# A nanobody against the adapter protein ClpS

Our target was ClpS from Hyphomicrobiales, an adapter that delivers substrates to the ATP-dependent Clp protease. The site combined exposed strands with neighbouring helices and loops, and the binder was a nanobody of 119 residues. Every structure and binding outcome you'll meet here was predicted by computer, and none was measured.

The target sequence: MPPVSRRLAAGPDGEGNGDGGKSGVETGTVTKTRPKTKRPSLYRVLLLNDDYTPMEFVVLVLQDVFNKSREDAMQIMLHVHQTGVGECGVYPYEVAETKVTRVMDTARKNQHPLQCVMEKQ

The starting nanobody: QVQLVESGGGLVQAGGSLRLSCAASGYTEVLAYMGWYRQAPGKERELVAGIRGESDGQYYADSVKGRFTISRDNAKNTVYLQMNSLKPEDTAVYYCAAAPNSKTYQLYWGQGTQVTVSS

Backbone model:
């Protein structure tokens, strides 16, 4: 039972459909080197500092919306406080839009002026 | 697609004043946010002052409170930064940023204007 010798010797592609060139020999194998998808543009989601939003609210948002650990959320919050702007994560457009919307909705529901924005990377 | 153009930067002696302007084009409604950021060599970009769209809500970094004043003219979609009592530590490239009033609040940046404060 030589189950693997041919496969291992020529690799997966080489043994494919060399038996008459129907499906295995033709460009079908070659076409899998063609890029099938373009990578979507990525967007940074940022928090902007203000004088009124409590620091603990920012930490909770980072944990809840961006799935940060408490330690990471505190570090990002401190960076926002120190520099006025902090990156929360990088995502495809639709995910970034959803996260911005979630932050803005919860901030306004809690009467905080926190501003969340996104920018193309 | 918002386009932002800063102006008003330059060289000034310590204690002097400058007024920066940033005109937004490509958006006809009031922008939700406009702000000024700066970046000194070797440092991260920091928020200097920000102003919300239709309200007078303003933010200032502690280092500029009492010396800088942000304002906006909604008819021209233009934000200003009046910088008084300038210090050498204020030397940086100043960038205008703005976000439209949309669900994404996508932030757009200007090209920056150099402010140099000599001692």
């Amino acid at each position: 039972m030589p189950p693997v010798s041919r496969r291992l010797a020529a690799g997966p592609d080489g043994e494919g459909n060399g038996d008459g060139g129907k499906s295995g020999v033709e460009t079908g194998t070659v076409t899998k080197t063609r890029p099938k998808t373009k990578r979507p543009s990525l967007y940074r989601v940022l928090l902007l500092n203000d004088d009124y939003t409590p620091m603990e609210f920012v930490v909770l948002v980072l944990q809840d919306v961006f799935n940060k650990s408490r330690e990471d959320a505190m570090q990002i919050m401190l960076h926002v406080h120190q520099t006025g702007v902090g990156e929360c994560g990088v995502y495809p457009y639709e995910v970034a839009e959803t996260k911005v919307t979630r932050v803005m909705d919860t901030a306004r529901k809690n009467q905080h002026p926190l501003q969340c924005v996104m920018e193309k990377q | 697609q918002v386009q932002l153009v800063e102006s008003g930067g330059g060289l000034v002696q310590a204690g002097g004043s400058l007024r920066l302007s940033c005109a937004a084009s490509g958006y006809t409604e009031v922008l939700a946010y406009m702000g000024w950021y700066r970046q000194a060599p070797g440092k991260e970009r920091e928020l200097v002052a920000g102003i919300r769209g239709e309200s007078d809500g303003q933010y200032y970094a502690d280092s500029v409170k009492g010396r800088f004043t942000i304002s906006r003219d909604n008819a021209k979609n233009t934000v200003y930064l009046q910088m008084n009592s300038l210090k050498p530590e204020d030397t940086a490239v100043y960038y205008c940023a703005a976000a439209p009033n949309s669900k994404t609040y996508q932030l757009y940046w200007g090209q920056g204007t150099q402010v140099t404060v000599s001692s």

Numbering runs sequentially along each chain and follows no antibody scheme. At the outset, the nanobody's CDR3 loop paired backbone to backbone with target Met118, its framework lay against target His79 and Thr83 to Val85, and CDR2 reached the target loop around Asn49. Each step mutated the running best nanobody and was compared with it.

## The binding loops and the target's strands

Step 1 was p.Arg52Thr + p.Gln106Lys. In CDR2, Arg52 grazed target Pro113, while Gln106 in CDR3 brushed target Tyr43 and Met118 to Lys120. Given this pair, the model expected greatly diminished binding. No reliable pose emerged, and such light original contacts don't explain why.

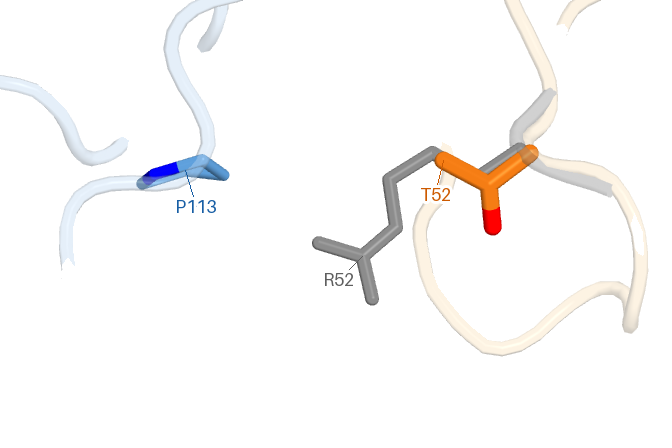
Here p.Arg52Thr is laid onto the earlier pose near target Pro113, with the old side chain gray, the new one orange and target residues blue. Only one of the repeated predictions is pictured each time, with dashes for its possible hydrogen bonds; the discussion ignores those that don't recur across predictions.

Step 2 was p.Tyr105Met + p.Leu107Phe, both in CDR3. Tyr105 rested on target Val100, Met104 and Val117, Leu107 rested on Val117, and both made backbone hydrogen bonds with Met118. If I had to sum up the prediction, it'd be much worse. The model couldn't settle on a pose. Reshaping either side chain may have upset the strand pairing.

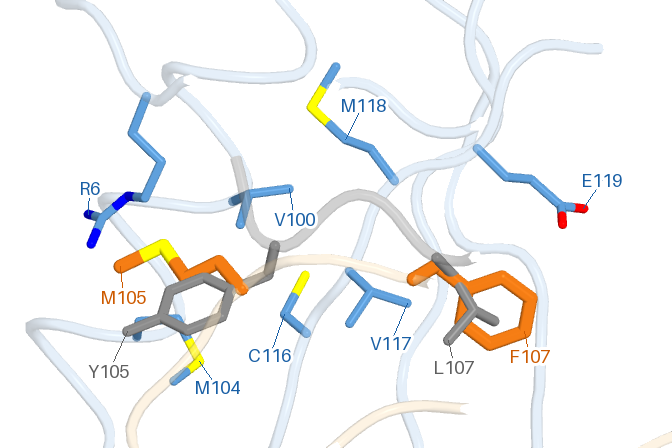
The mutations p.Tyr105Met + p.Leu107Phe are shown with target Val100, Met104, Val117 and Met118.

Step 3 was p.Tyr33Arg + p.Ala99Val. Tyr33 in CDR1 lay against target Leu48, and Ala99 in CDR3 only just reached target Val117. Grafting these on improved the predicted grip, and this became the running best. Arg33 kept Leu48 and hydrogen-bonded to the target's Asn49 backbone, while the larger Val99 pressed against Val117. The pose shifted, costing binder Lys65 its salt bridge to target Asp51, and binder Thr104 its contacts with Tyr93 and Met118. Either mutation could have supplied the gain.

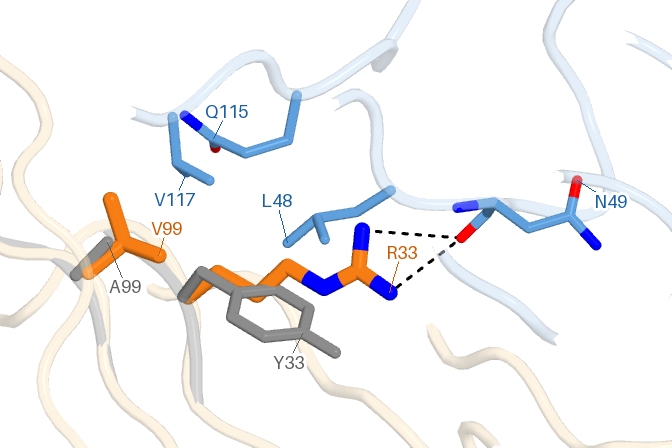
The old binder is laid onto the new pose to show p.Tyr33Arg + p.Ala99Val near target Leu48, Asn49 and Val117.

Step 4 was p.Leu107Arg alone, replacing the leucine that met target Val117 and paired with Met118. The model expected sharply diminished binding and offered no trustworthy pose. I'd infer that a long, charged side chain suited this nonpolar patch poorly.

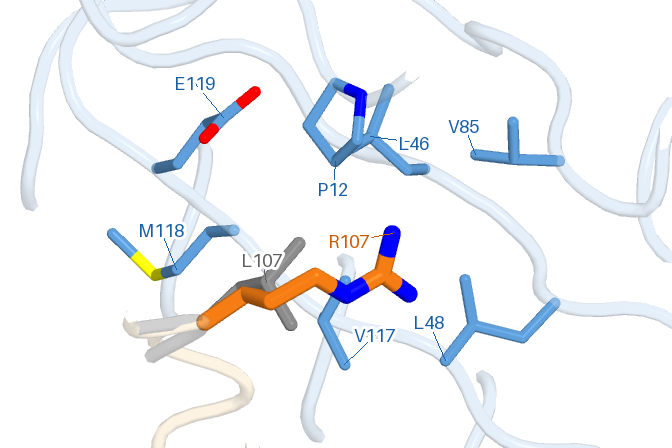
Laid onto the earlier pose, p.Leu107Arg appears among target Leu46, Leu48, Val117 and Glu119.

## CDR2 and the acidic loop

Step 5 was p.Tyr59Arg. The tyrosine hydrogen-bonded to target Asn49 and lay along Asn49, Asp50 and Asp51. In a word, the prediction was neutral, so Tyr59 stayed. Arginine still rested on Asn49 and Asp50, but lost the hydrogen bond and formed no salt bridge. Binder Arg33, meanwhile, left target Leu48 and Asn49 for the Pro113 backbone, near the like-charged Arg108. Nearby acids were apparently not enough to reward a positive charge at 59.

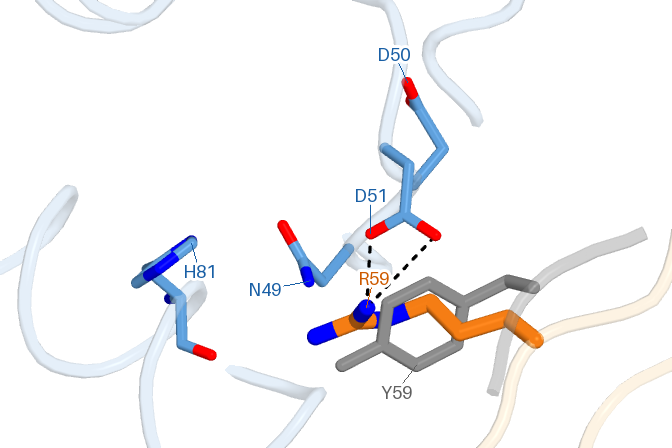
This view shows p.Tyr59Arg beside target Asn49, Asp50 and Asp51.

## CDR3 between helix and strand

Step 6 was p.Val99Leu + p.Thr104Ile + p.Leu107Gly. Val99 and Leu107 shared target Val117, and Thr104 leaned on target Glu97. Grafting these on greatly loosened the modelled grip, leaving no dependable pose. Glycine removed a packing side chain and could have made the paired strand floppy, though the other mutations may also have contributed.

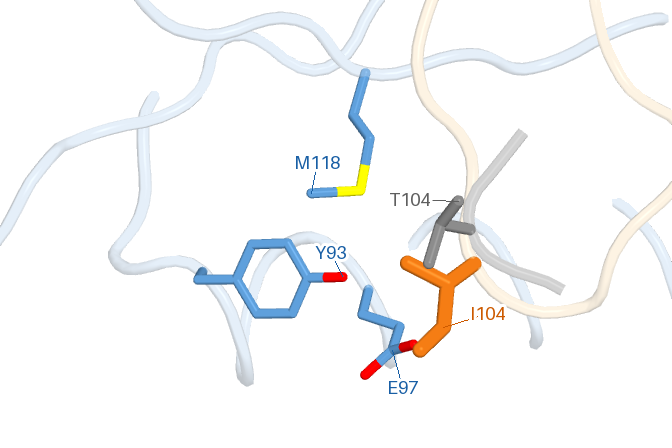
Here p.Thr104Ile is laid onto the earlier pose beside target Tyr93, Glu97 and Met118.

Step 7 was p.Arg33Tyr + p.Tyr105Ile + p.Leu107Val. Arg33 touched target Leu48 and Asn49, Tyr105 covered Val100 and Met104, and Leu107 met Val117. The model expected far weaker binding and found no convincing pose. The starting design had managed with Tyr33, so I'd suspect the smaller CDR3 side chains.

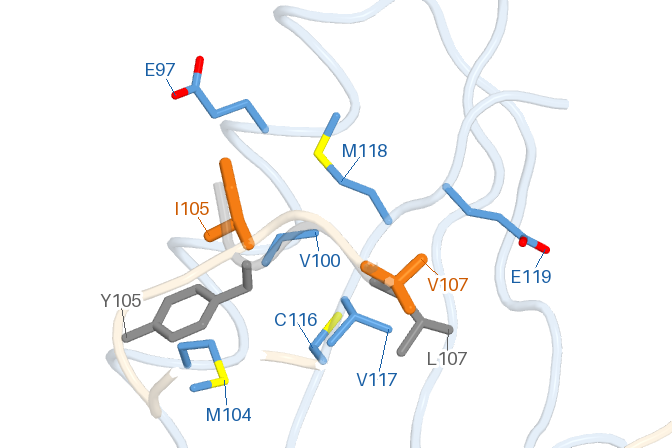
The pair p.Tyr105Ile + p.Leu107Val is shown with target Val100, Met104, Val117 and Met118.

Step 8 was p.Gln106His, at a residue that only skimmed target Met118. My word for this prediction would be better, and His106 was carried forward. It settled against target Tyr43 and Met118, where a flat ring plausibly fitted more snugly than a flexible amide. Binder Arg33 again moved to the Pro113 backbone, although that move had accompanied no gain in step 5.

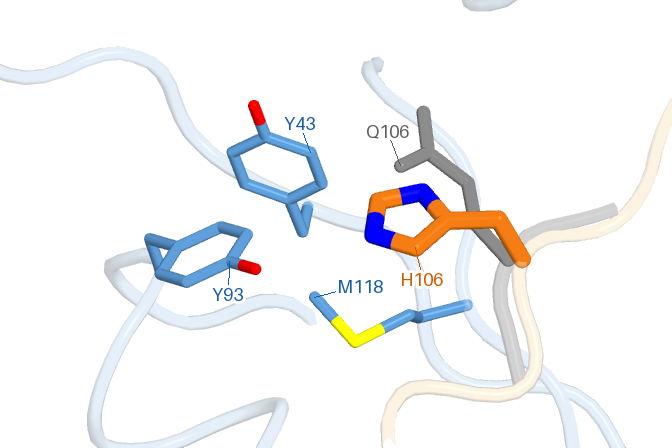
This close-up shows p.Gln106His with target Tyr43, Tyr93 and Met118.

Step 9 was p.Thr104Val, swapping a hydroxyl for a methyl on the residue beside target Glu97. Grafting it on loosened the predicted grip. Valine kept Glu97 and added Met118, while binder Arg33 swung back to target Leu48 and Asn49. The extra packing didn't pay, perhaps because this partly polar spot preferred a hydroxyl.

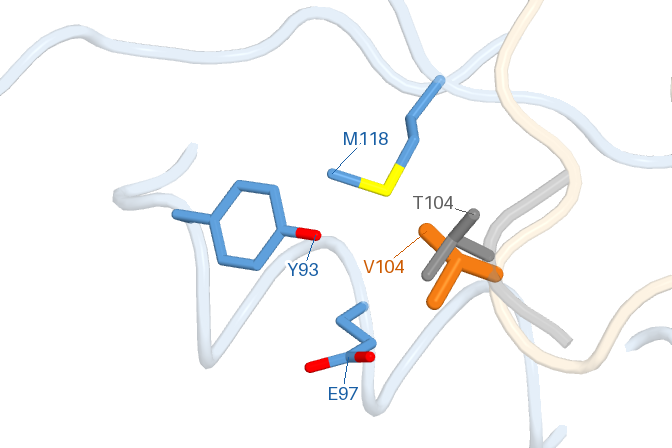
The mutation p.Thr104Val is drawn with target Tyr93, Glu97 and Met118.

## CDR1 and its neighbouring loops

Step 10 was p.Arg33Leu + p.Thr104Val. Arg33 hydrogen-bonded to the target's Pro113 backbone and rested on Gln115, close to Arg108, while Thr104 met Glu97. Given both, the model expected greatly diminished binding. Leu33 scarcely reached Leu48 and Gln115, Val104 again added Met118, and binder Arg52 took over the place by Pro113 and Arg108. The drop exceeded that with Val104 alone, suggesting that leucine lacked the reach or polarity useful at 33.

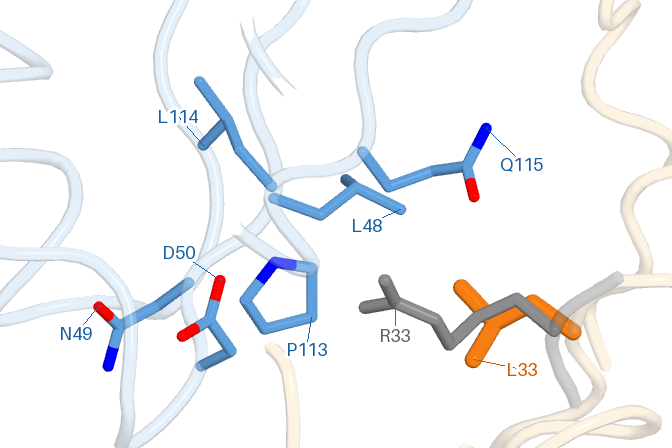
Here p.Arg33Leu appears with target Leu48, Asn49, Pro113 and Gln115.

Step 11 was p.Tyr59Trp + p.Val99Asp + p.Tyr105Phe. These positions touched, respectively, the target's Asn49 to Asp51 loop, Val117, and Val100 with Met104. I'd sum up the prediction as far worse, with no credible pose. An aspartate against nonpolar Val117 was a natural suspect, but the larger ring at 59 and the missing hydroxyl at 105 couldn't be cleared.

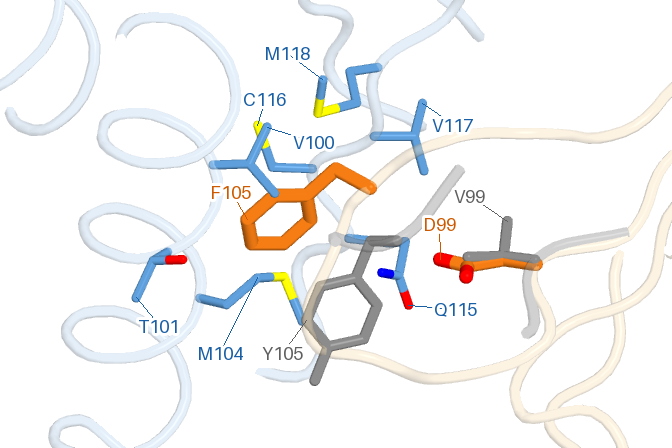
Laid onto the earlier pose, p.Tyr105Phe + p.Val99Asp are shown near target Val100, Met104, Gln115 and Val117.

Step 12 was p.Arg33Ser + p.Arg52Phe + p.Tyr105Leu. Both arginines met target Pro113, Arg33 also reached Gln115, and Tyr105 covered Val100 and Met104. Grafting these on severely weakened the modelled grip, and the pose became uncertain. Changing both the Pro113 contacts and the helix contact probably removed too much support.

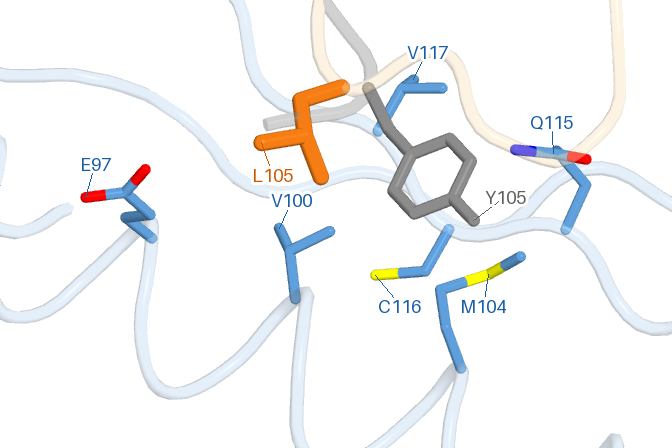
This view shows p.Tyr105Leu with target Glu97, Val100, Met104 and Val117.

Step 13 was p.Ala32Gly + p.Tyr59Met + p.Tyr105Ile. Ala32 in CDR1 brushed target Gln115, Tyr59 lay along Asn49 to Asp51, and Tyr105 sat on Val100 and Met104. The model expected much poorer binding. Gly32 made no lasting contact, Met59 lost Asp51, and binder Arg33 left Gln115. Ile105 kept the backbone pairing and Val100 but traded Met104 for Glu97, hinting that it covered the helix less well.

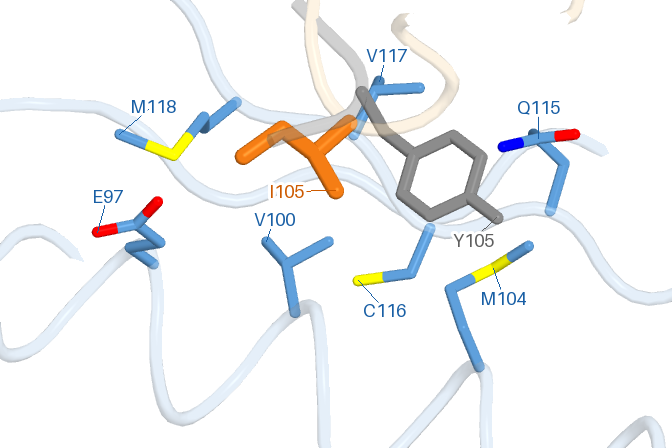
The mutation p.Tyr105Ile is shown with target Glu97, Val100, Met104 and Met118.

Step 14 was p.Ala32Glu + p.Thr104Val, changing the residues that skimmed target Gln115 and leaned on Glu97. The predicted verdict was much worse. Glu32 only grazed target Arg108 and Gln115, forming no salt bridge, and Val104 sat loosely by Tyr93, Glu97 and Met118. Binder Arg33 left Pro113 for Leu48, and Tyr59 regained its hydrogen bond to Asn49. Glutamate seemed to compound the cost of valine, perhaps by unsettling CDR1.

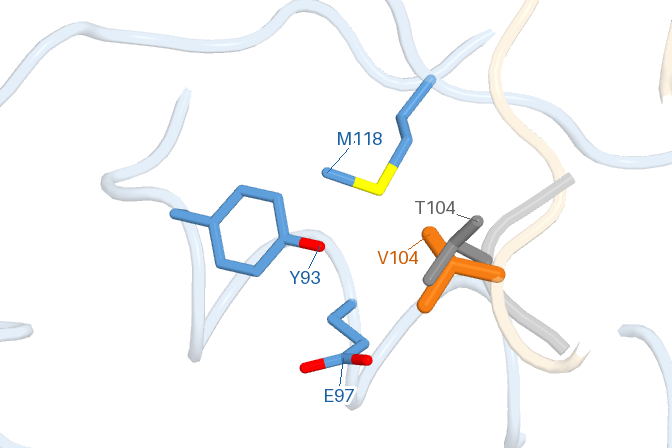
Here p.Thr104Val sits beside target Tyr93, Glu97 and Met118.

## Along the paired strand

Step 15 was p.Gly57Ser + p.Pro100Val + p.Leu107Ile. Neither Gly57 in CDR2 nor Pro100 in CDR3 touched the target consistently, while Leu107 met target Val117 and Glu119 and paired with Met118. Grafting these on improved the predicted grip, and all three joined the running best. Ile107 kept those contacts and added Leu48, while Ser57 and the binder's Val100 stayed clear of the target. Binder Val99 gained target Gln115, Thr104 gained target Val100, and Asp62 approached the like-charged Asp51. Isoleucine suits strands and may have fitted better, but the other mutations could have helped by reshaping their loops.

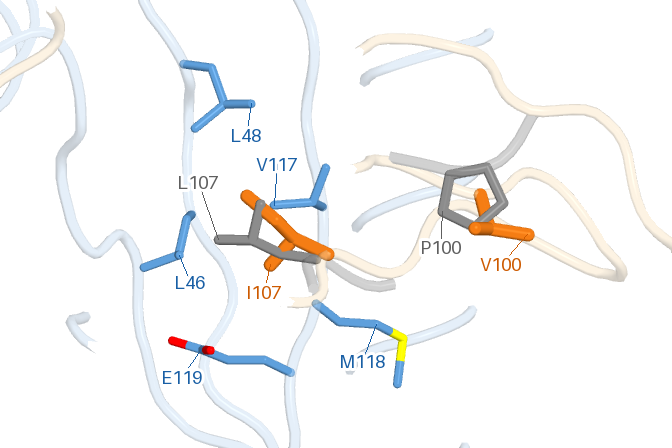
The pair p.Leu107Ile + p.Pro100Val is drawn with target Leu46, Leu48, Val117, Met118 and Glu119.

Step 16 was p.Tyr105Glu, replacing the ring that lay on target Val100, Met104 and Val117. Given this mutation, the model expected greatly diminished binding. Glutamate kept those neighbours and the backbone pairing with Met118, but binder Thr104 lost target Val100, and Lys65 lost the salt bridge it had regained with Asp51. The likely cost was putting a charge where a broad ring had covered a nonpolar surface.

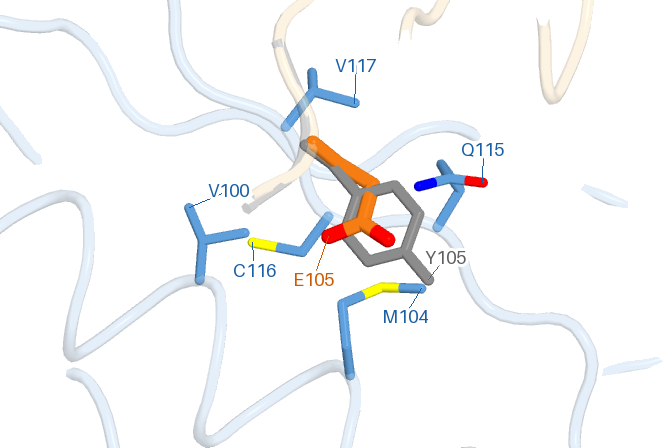
This close-up shows p.Tyr105Glu with target Val100, Met104 and Val117.

## The interface as a whole

The overall best came from step 15 and carried p.Tyr33Arg + p.Gly57Ser + p.Ala99Val + p.Pro100Val + p.Gln106His + p.Leu107Ile. It was predicted to bind far better than the starting nanobody, with a confidently modelled interface.

Its sequence: QVQLVESGGGLVQAGGSLRLSCAASGYTEVLARMGWYRQAPGKERELVAGIRGESDSQYYADSVKGRFTISRDNAKNTVYLQMNSLKPEDTAVYYCAAVVNSKTYHIYWGQGTQVTVSS

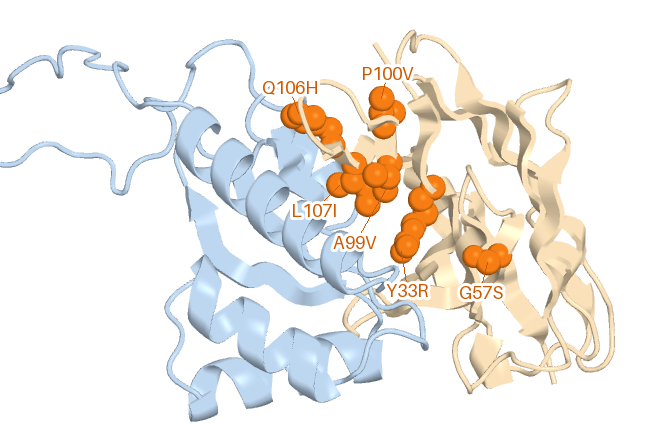
The final complex shows the target in pale blue, the binder in pale orange and the side chains changed from the start as orange spheres.

So what did this target want? The predictions favored a CDR3 strand paired with target Met118 through binder positions 105 and 107. They favored tyrosine at 105, over the target's Val100 and Met104, and isoleucine or leucine at 107, against Val117, with valine at 99 alongside. Histidine suited 106, ending up against target Tyr93 and Met118. Threonine suited 104, where it finally hydrogen-bonded to target Thr101.

Around that core, the predictions favored a long, polar arginine at 33, reaching the target's backbone, while 59 accepted tyrosine or arginine. The framework contacts with target His79, Thr83 to Val85 and Glu119 were present at both start and finish, though those binder residues were never varied.

The clearest things to avoid, on these predictions, were glutamate at 105, arginine at 107 and valine at 104, each unfavorable on its own. Every other replacement of Tyr105 also fared badly, but always alongside other mutations, so that warning was less certain.